# Side-chain changes in a minibinder against a Pedobacter response regulator

The target was a LytR/AlgR family response regulator transcription factor from Pedobacter.

Target sequence: MEKTTCLLLDESEKDRASLISLLKAIDFVEIVGSTNNFKEGLTLVNELEPNLLFLDVKGDGAAAYKFIEKIKKQPTIVFLTDDDANVKTFSANRLHYLKKPVTAEGLTFLLNSFQQTHQQLADKMKGLLGQLKLEN

Starting binder sequence: MSPIQLILRINIRRERRELEGYRAGAERMLAAARALGASPERLERFIREIDAELDFIAELERRLDAAQ

Computed backbone of the complex, before any changes:
């Protein structure tokens, strides 16, 4: 199984280091970069085309929005926030998110859910194609 | 429209594009299955599952449009 590539963008050095440590314990992911800087982040997202982007959302989200709209090929974004209002909004709209402080349990649950959902559609297509070949 | 609402709209468009891609692939496989005389039932069910997700995404977009 191909590893899921992740890029981290968070202005907090402490939070980035904590998330990196948690991600290293998960064997199906690969961290391809981390940055505290939206300009560097945009370059990395467009060059590396990660599967996942962990993106911190501060304040009203204006900086995150301006960053996202500049991405050429958008990854699946996992939003990081310490704001309960954002959590409620993200949940109601099926966004992937983690409330800070990020826990090993929360991260593992999200990544296992993402792996299953992403694989589920792709696996269903493969299975349907295989079934068609067997019947032909 | 708030920056969070704009982010939600970007996500809706991305999810719709992905689902429409899977739907188009399934439709091509369904056409092939019918031409070969193979059973269409699993492909038809998969397409119905995709359409249910697209309906949910459309409802999210309507809620955002109404809030604007």
């Amino acid at each position: 199984m191909e590893k899921t590539t992740c890029l981290l963008l968070d202005e907090s050095e402490k939070d980035r280091a904590s998330l990196i440590s948690l991600l290293k314990a998960i064997d199906f992911v690969e961290i391809v970069g981390s940055t505290n800087n939206f300009k560097e982040g945009l370059t990395l997202v467009n060059e590396l085309e990660p599967n996942l982007l962990f993106l911190d959302v501060k304040g009203d989200g204006a900086a995150a929005y301006k960053f996202i709209e500049k991405i050429k090929k958008q990854p699946t974004i996992v939003f990081l926030t310490d704001d309960d209002a954002n959590v409620k909004t993200f949940s109601a709209n099926r966004l992937h998110y983690l409330k800070k402080p990020v826990t090993a349990e929360g991260l593992t649950f999200l990544l296992n859910s993402f792996q299953q959902t992403h694989q589920q559609l792709a696996d269903k297509m493969k299975g349907l194609l295989g079934q068609l070949k067997l019947e032909n | 429209m708030s920056p969070i609402q704009l982010i939600l709209r970007i996500n809706i468009r991305r999810e719709r594009r992905e689902l429409e891609g899977y739907r188009a692939g399934a439709e091509r496989m369904l056409a092939a299955a019918r031409a070969l005389g193979a059973s269409p039932e699993r492909l038809e069910r998969f397409i119905r599952e995709i359409d249910a997700e697209l309906d949910f995404i459309a409802e999210l977009e309507r809620r955002l449009d109404a809030a604007q």

Every structure and every effect on binding reported here came from computation, not from experiment.

## Helix 1 near target Gln74 and Leu95

The first mutant combined Leu8Ile and Asn11Gln in helix 1 of the binder, and it ranked higher than the starting design. Ile8 kept the leucine's contacts with target Asn93 and Leu95. Asn11 had rested only on Leu95, whereas the longer Gln11 also reached target Phe79 and hydrogen-bonded to target Gln74. Binder Arg14 gained a hydrogen bond to the Gln74 backbone. The added reach was a plausible cause, although neither change was tested alone. This mutant became the parent sequence.

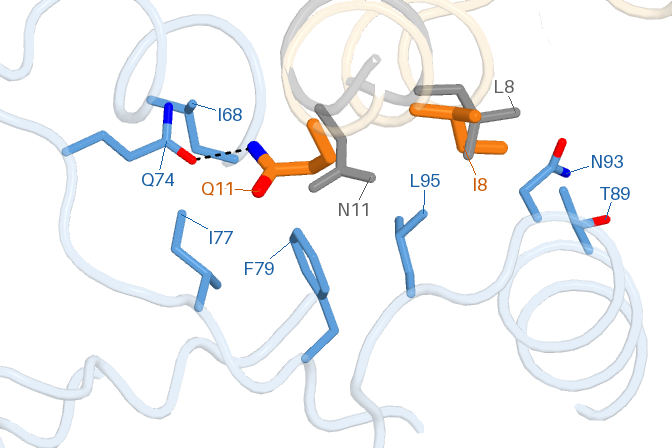
Asn11Gln and Leu8Ile near target Gln74, Phe79, Asn93 and Leu95, with old side chains in gray, new ones in orange and target residues in blue. The close-ups each come from a single predicted structure, whose polar contacts are dashed; the discussion ignores those that don't recur across predictions.

## Contacts along target residues 118 to 136

With Glu18Arg in helix 1 and Glu53Lys in helix 2, predicted affinity rose. Arg18 lightly touched target His118, as the glutamate had, and also Leu121. Lys53 gave up a salt bridge to target Arg94 and lay against Leu121, a contact that suits the hydrocarbon stem of lysine. Binder Ile8 lost contact with target Leu95. These contacts did not clearly explain the gain. Both changes were carried forward.

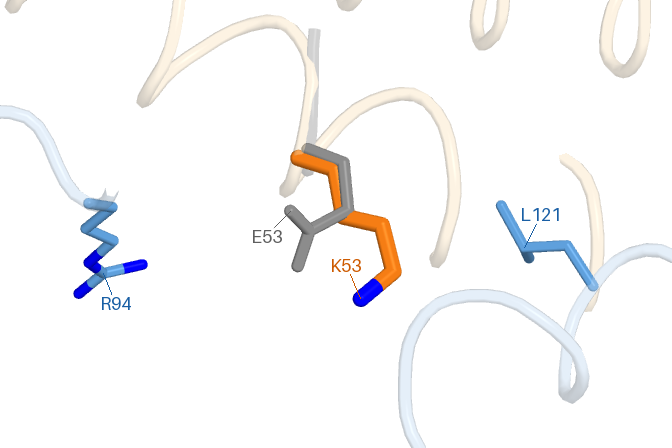
Glu53Lys with target Arg94 and Leu121.

Leu6Lys and Leu36Gln, both in helix 1, left the ranking about level. Lys6 lay on target Tyr65 as the leucine had. Leu36 had only grazed target Leu132, while Gln36 met Asn136 and hydrogen-bonded to it. A bond at the exposed end of the target chain may have added little, and the parent sequence was kept.

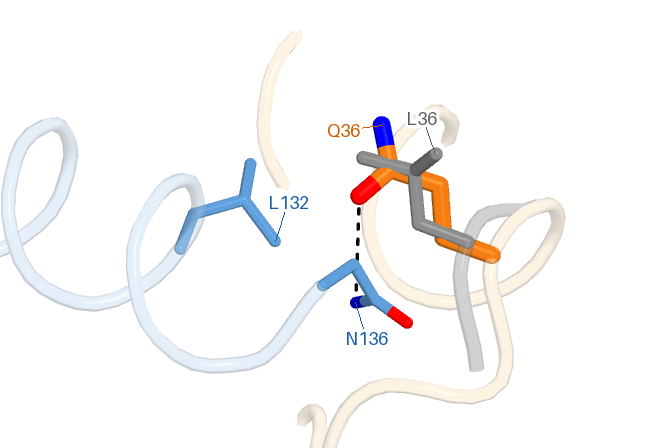
Leu36Gln beside target Leu132 and Asn136.

A mutant carrying Leu6Phe and Tyr22Thr in helix 1, with Phe46Leu and Glu49Asn in helix 2, ranked lower. Phe6 stayed on target Tyr65. Binder Tyr22 and Phe46 had together covered target Leu121, Ala122, Lys124, Met125 and Leu128, but Thr22 made no steady contact and Leu46 only brushed Met125 and Leu128. Asn49 lost the salt bridge to Lys124. Uncovering this largely hydrophobic surface was the likely cost, though no single change could be blamed.

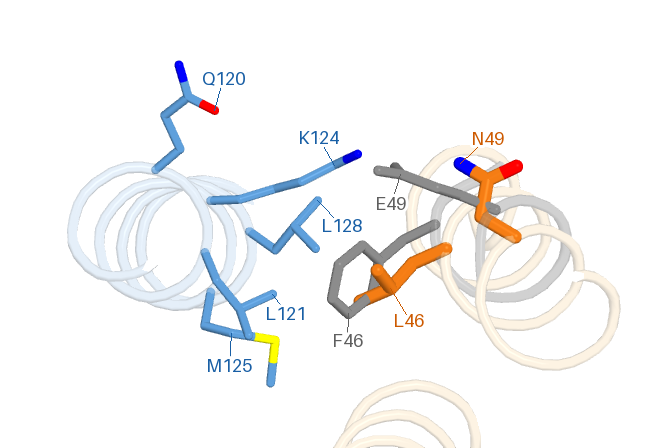
Phe46Leu and Glu49Asn facing target Leu121, Lys124, Met125 and Leu128.

Predicted affinity fell when Ser2Thr, Leu6Lys, Arg18Glu and Arg42Pro were combined. Binder position 2, in a loop, stayed clear of the target, Lys6 remained on target Tyr65, and Glu18 no longer reached target Leu121. In helix 2, Arg42 had lain against target Leu128 and hydrogen-bonded to Gln131, whereas Pro42 scarcely met Leu128. Proline also lacks the backbone hydrogen-bond donor used in helices, so it may have contributed. Elsewhere, helix 1 gained some packing, but binder Gln11 lost its bond to target Gln74.

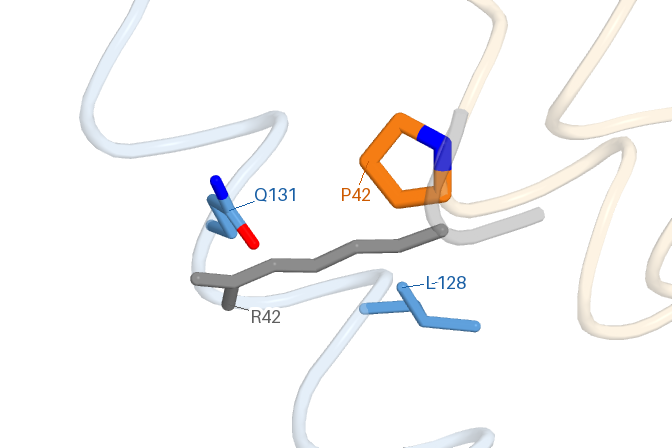
Arg42Pro next to target Leu128 and Gln131.

## Helix 1 from target Asp60 to Leu95, with changes near Lys124

Ile8Leu with Glu49Met produced no appreciable change in rank. Leu8 added target Thr89 and Leu95 to the isoleucine's contact with Asn93. Met49 exchanged the salt bridge to target Lys124 for faint contact with Leu121 and Lys124, and binder Arg42 lost its bond to target Gln131. Either the effects cancelled or each was small. Neither change was retained.

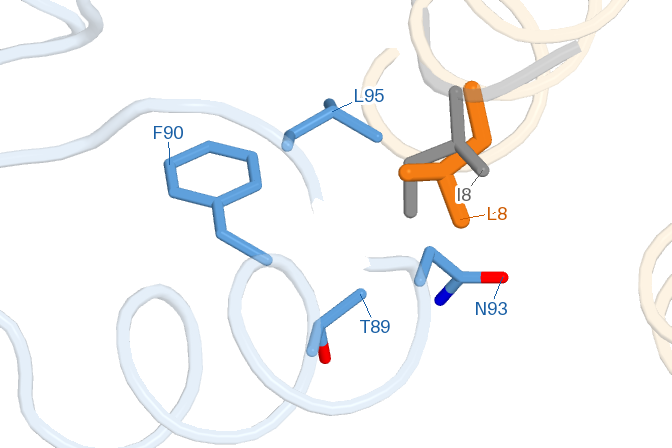
Ile8Leu among target Thr89, Phe90, Asn93 and Leu95.

The combination of Ile7Leu, Ala32Val, Leu36Val and Phe46Ile ranked below the parent sequence. In helix 1, Leu7 met the same target residues as the isoleucine: Ala64, Tyr65, Ile68 and Phe79. Val32 made firmer contact with target Leu132, while Val36 lost touch with it. Ile46 kept target Lys124 and Leu128 but not Leu121 or Met125. Binder Ile4 gained a backbone hydrogen bond with target Asp60, yet binder Ile10, Tyr22 and Arg42 each lost some packing. The fall may have reflected these scattered losses.

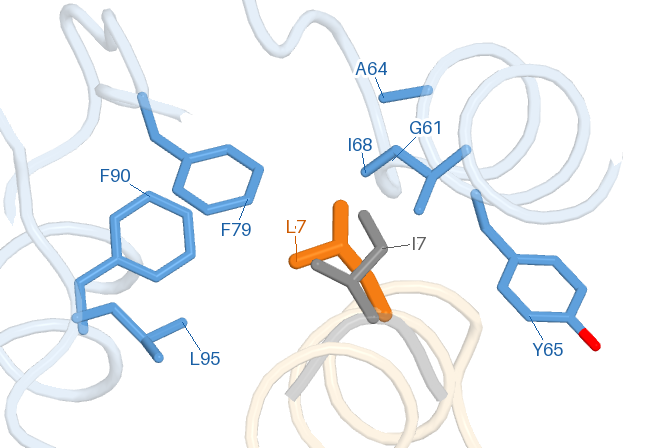
Ile7Leu surrounded by target Ala64, Tyr65, Ile68 and Phe79.

Ile4Met, Ile12Tyr, Leu36Gln and Ala58Ser together raised predicted affinity. Near the start of helix 1, Met4 kept the contact with target Phe90, and packing on Asp60 gave way to a backbone-to-backbone hydrogen bond. Ile12 had hardly reached target Asn93, but Tyr12 lay against it and hydrogen-bonded to both its side chain and its backbone. Gln36 met target Asn136, and Ser58 in helix 2, like the alanine, made no steady contact. Binder Ile7 also reached target Gly61, and binder Arg14 bonded to the backbone of target Pro75. Since Leu36Gln had appeared in a neutral mutant, positions 4 and 12 were the likelier sources of the gain. All four changes entered the parent sequence.

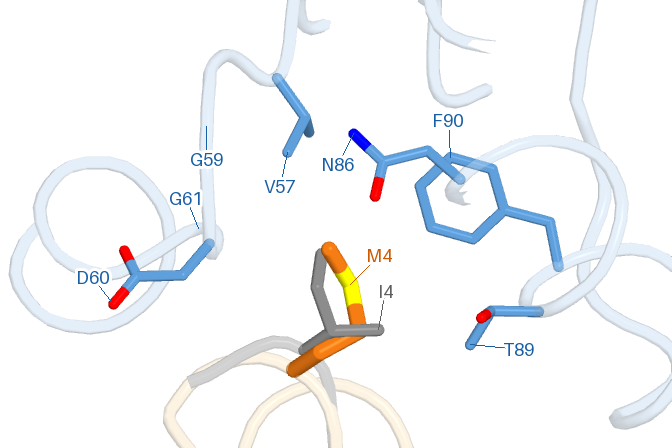
Ile4Met near target Asp60, Gly61 and Phe90.

## Helix 2 and the loop leading into it

Predicted affinity dropped for Glu49Lys with Leu60Tyr, both in helix 2. Tyr60 lay on target Arg94 as the leucine had. Lys49 replaced the salt bridge to target Lys124 with a positive charge close to that same lysine. Because the bridge had been lost in the Met49 mutant without a net penalty, repulsion seemed a better explanation than the missing bridge alone.

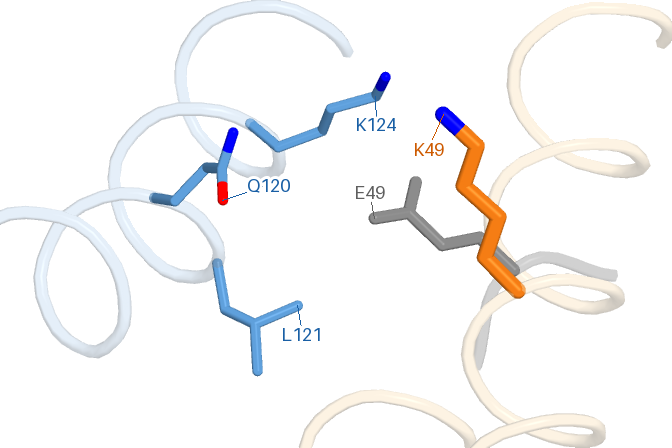
Glu49Lys with target Gln120, Leu121 and Lys124.

A mutant with Arg14Ser, Gln36Thr, Phe46Val and Glu49Ile ranked about the same as the parent sequence. Ser14 stayed against target Gln74 but lost the bond to Pro75, and Thr36 left target Asn136. Val46 retained only target Lys124, which Ile49 merely grazed. Binder Met4 and Tyr12 also lost hydrogen bonds. However, binder Arg18 formed new ones to target Thr76 and the Gln74 backbone, and binder Ile50 settled on target Leu121. These may have compensated, so losing Phe46 was not always costly. The mutant was not carried forward.

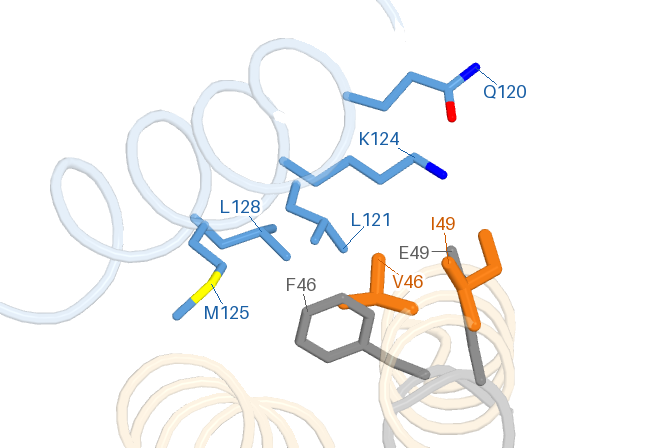
Phe46Val and Glu49Ile opposite target Leu121, Lys124, Met125 and Leu128.

Ala38Lys, in the loop between the helices, and Asp65Glu, in helix 2, left predicted affinity essentially unchanged. Lys38 kept the alanine's contact with target Glu135 and added hydrogen bonds to the backbone of Leu132 and Glu135, while binder Gln36 lost target Asn136. Binder position 65 stayed away from the target. Again, polar contacts near the target's end brought no net benefit, and the parent sequence stood.

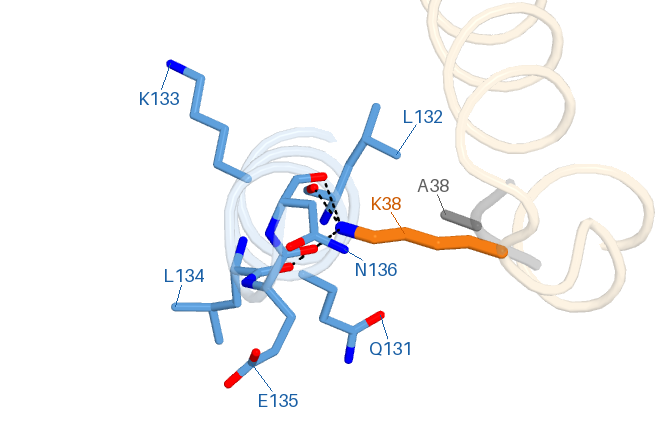
Ala38Lys near target Leu132, Glu135 and Asn136.

## Helix 1 along target Tyr65 and Asn93

The rank also held steady for Leu6Lys with Ala35Arg. Neither residue at binder position 35, late in helix 1, made steady contact. Lys6 again took the leucine's place on target Tyr65, suggesting that a lysine stem was adequate there. Neither change was adopted.

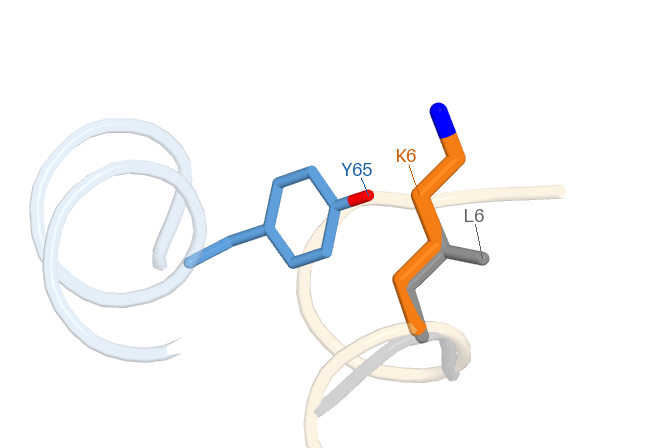
Leu6Lys against target Tyr65.

With Ile7Met, Ile8Asp, Arg14Asn and the loop change Ser39Asn, predicted affinity fell sharply. Met7 kept the isoleucine's partners, and binder position 39 still only grazed target Glu135. Asp8 traded packing on target Asn93 for a salt bridge to Arg94, and Asn14 bonded to target Gln74 instead of the Pro75 backbone. Binder Gln11 gained a bond to the backbone of target Ile77 but left Leu95, while binder Met4 and Tyr12 lost hydrogen bonds. A charge at position 8, where leucine and isoleucine had both served, may have disturbed the seating of helix 1, but it was not tested alone.

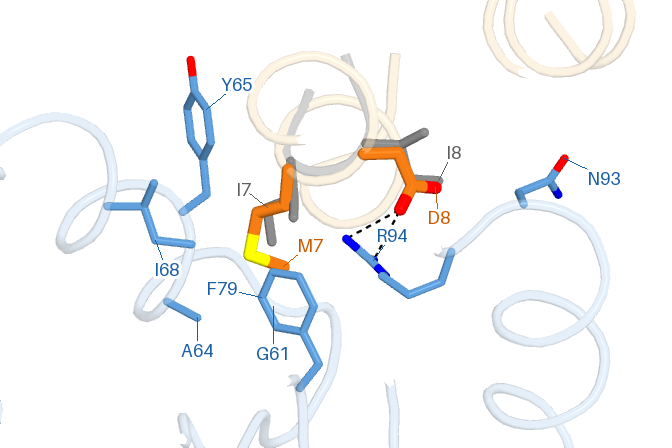
Ile7Met and Ile8Asp with target Tyr65, Ile68, Phe79, Asn93 and Arg94.

The Met4His and Leu6Tyr mutant ranked lower. Tyr6 remained on target Tyr65. His4 hydrogen-bonded to target Asn86 and the Asp60 backbone and touched Thr89, but it gave up Phe90 and the backbone-to-backbone bond. The new polar contacts may not have repaid the lost hydrophobic one, although a cost from Tyr6 could not be excluded.

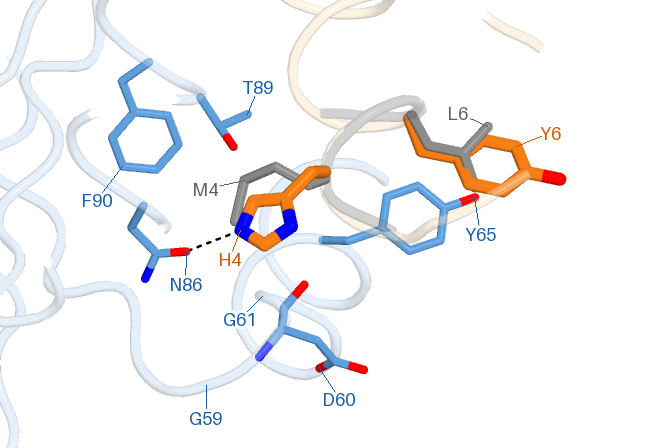
Met4His and Leu6Tyr near target Asp60, Tyr65, Asn86, Thr89 and Phe90.

## Target Leu121 and Asn136

Leu19Phe in helix 1 and Leu64Asn in helix 2 had no clear effect on predicted affinity. Phe19 sat on target Leu121, which the leucine had only brushed, but binder Lys53 lost that contact, so one partner may simply have replaced another. Asn64 gave up a marginal contact with target Asn93. The parent sequence was retained.

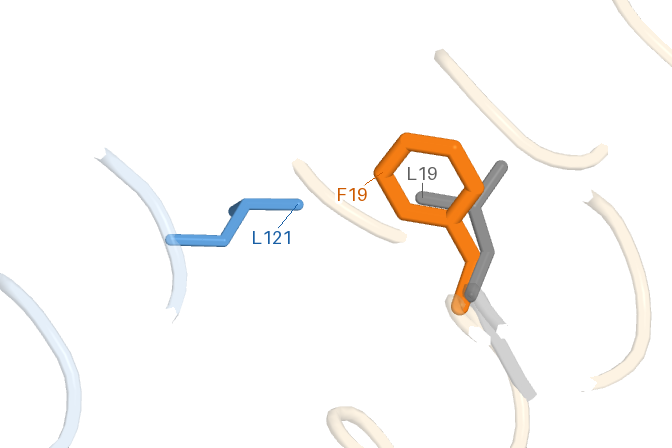
Leu19Phe beside target Leu121.

Leu6Lys paired with the reversion Gln36Leu ranked level with the parent sequence and was not kept. Lys6 lay on target Tyr65, and Leu36 met target Asn136 as the glutamine had. This supported the inference that Gln36 had contributed little to the earlier gain.

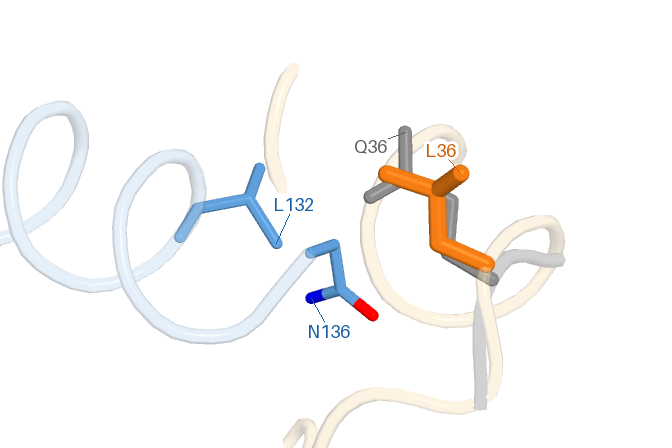
Gln36Leu with target Leu132 and Asn136.

## The start of each helix

Pro3Trp, Ile10Tyr, Phe46Trp and Phe56His together ranked far lower. In helix 1, Trp3 kept the proline's contacts with target Asp60, Gly61 and Ala62 and extended to Tyr65 and Lys66. Tyr10 stayed on target Ile68 but moved from Tyr65 toward Glu69 and Gln74. In helix 2, Trp46 lost target Leu121, and His56 lost a faint contact with target Arg94. Binder Met4 lost its backbone bond to target Asp60, and binder Ile7 left target Ala64. The larger rings may have displaced the helices, though their individual effects were unresolved.

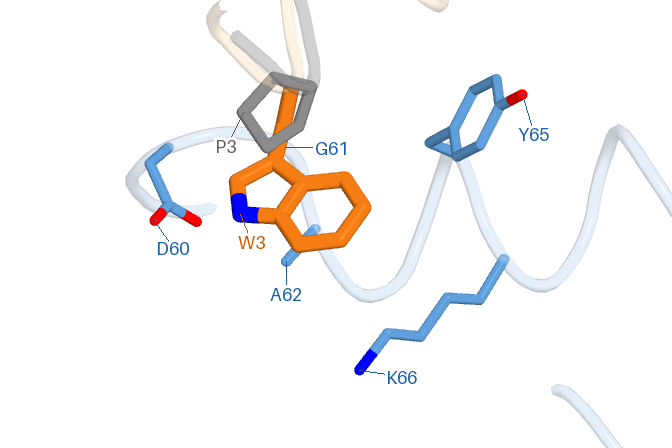
Pro3Trp over target Asp60, Gly61, Ala62, Tyr65 and Lys66.

Predicted affinity neither rose nor fell appreciably with Ser39Val and Leu43Arg. Val39, like the serine, hardly met target Glu135. In helix 2, Arg43 preserved the leucine's packing on target Leu128 and added a bond to its backbone, contact with Leu132 and a salt bridge to Glu135. Such exposed polar contacts compete with water, which may explain the lack of gain. The parent sequence stayed in place.

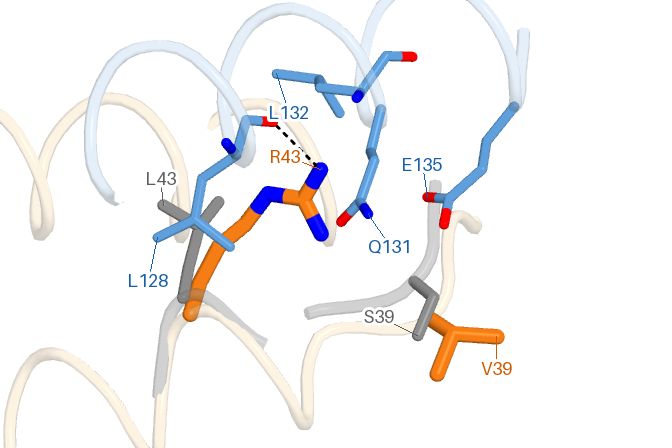
Leu43Arg and Ser39Val near target Leu128, Leu132 and Glu135.

Met4Ile combined with Gln11Phe lowered predicted affinity. Ile4 touched target Thr89 and Phe90 but lacked the backbone bond to Asp60, and Phe11 kept target Leu95 while losing Phe79. Binder Ile7 left target Gly61, binder Ile10 left target Ile68, and binder Arg14 switched its bonding from the backbone of target Pro75 to that of Ile68 and Glu69. This pattern suggested a shift of helix 1, which either change could have caused.

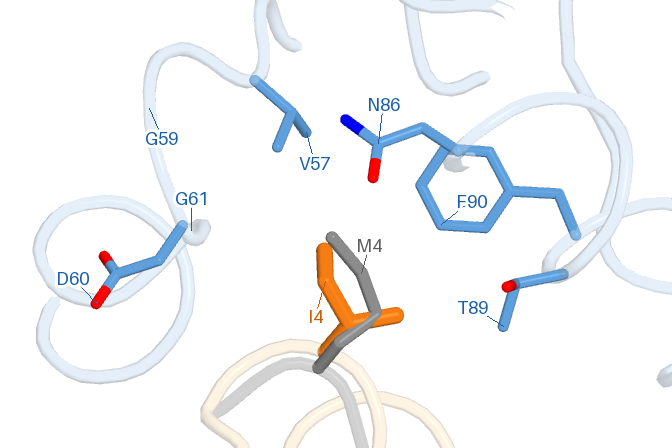
Met4Ile with target Asp60, Gly61, Thr89 and Phe90.

## The resulting design and the target's preferences

The best design carried Ile4Met, Leu8Ile, Asn11Gln, Ile12Tyr, Glu18Arg, Leu36Gln, Glu53Lys and Ala58Ser. It ranked far higher than the starting design, and its interface was predicted with confidence.

Final binder sequence: MSPMQLIIRIQYRRERRRLEGYRAGAERMLAAARAQGASPERLERFIREIDAKLDFISELERRLDAAQ

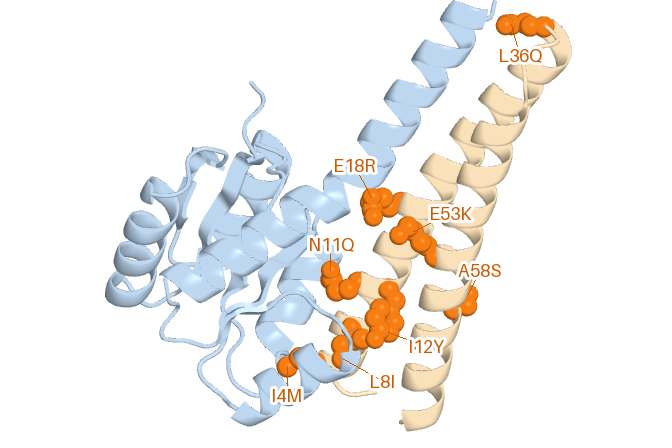
The whole final complex, with the target in pale blue, the binder in pale orange and side chains that differ from the start as orange spheres.

The predictions favored a binder that covered two regions of the target. In the first, compact binder residues Pro3, Ile7 and Ile10 lay along the target surface from Asp60 to Ile68, with Ile7 also reaching Phe79. The best design placed flexible, nonpolar Met4 on target Phe90, aliphatic Ile8 and hydrogen-bonding Tyr12 at target Asn93, and the long amide Gln11 against target Phe79 and Leu95. In the second region, binder Tyr22, Met29 and Phe46 covered the hydrophobic face formed by target Leu121, Met125 and Leu128. Binder Arg42 met target Gln131, and Lys53 rested on target Leu121. Opposite target Lys124, binder position 49 accepted an acidic or nonpolar side chain.

Binder position 6 tolerated lysine, and extra polar contacts from positions 36, 38 and 43 brought no predicted gain. The predictions disfavored mutants containing a positive charge at 49, aspartate at 8, proline at 42, histidine at 4, bulky rings at 3, 10 or 11, or smaller residues at both 22 and 46. Because every mutant carried more than one change, these preferences remained inferences from combinations.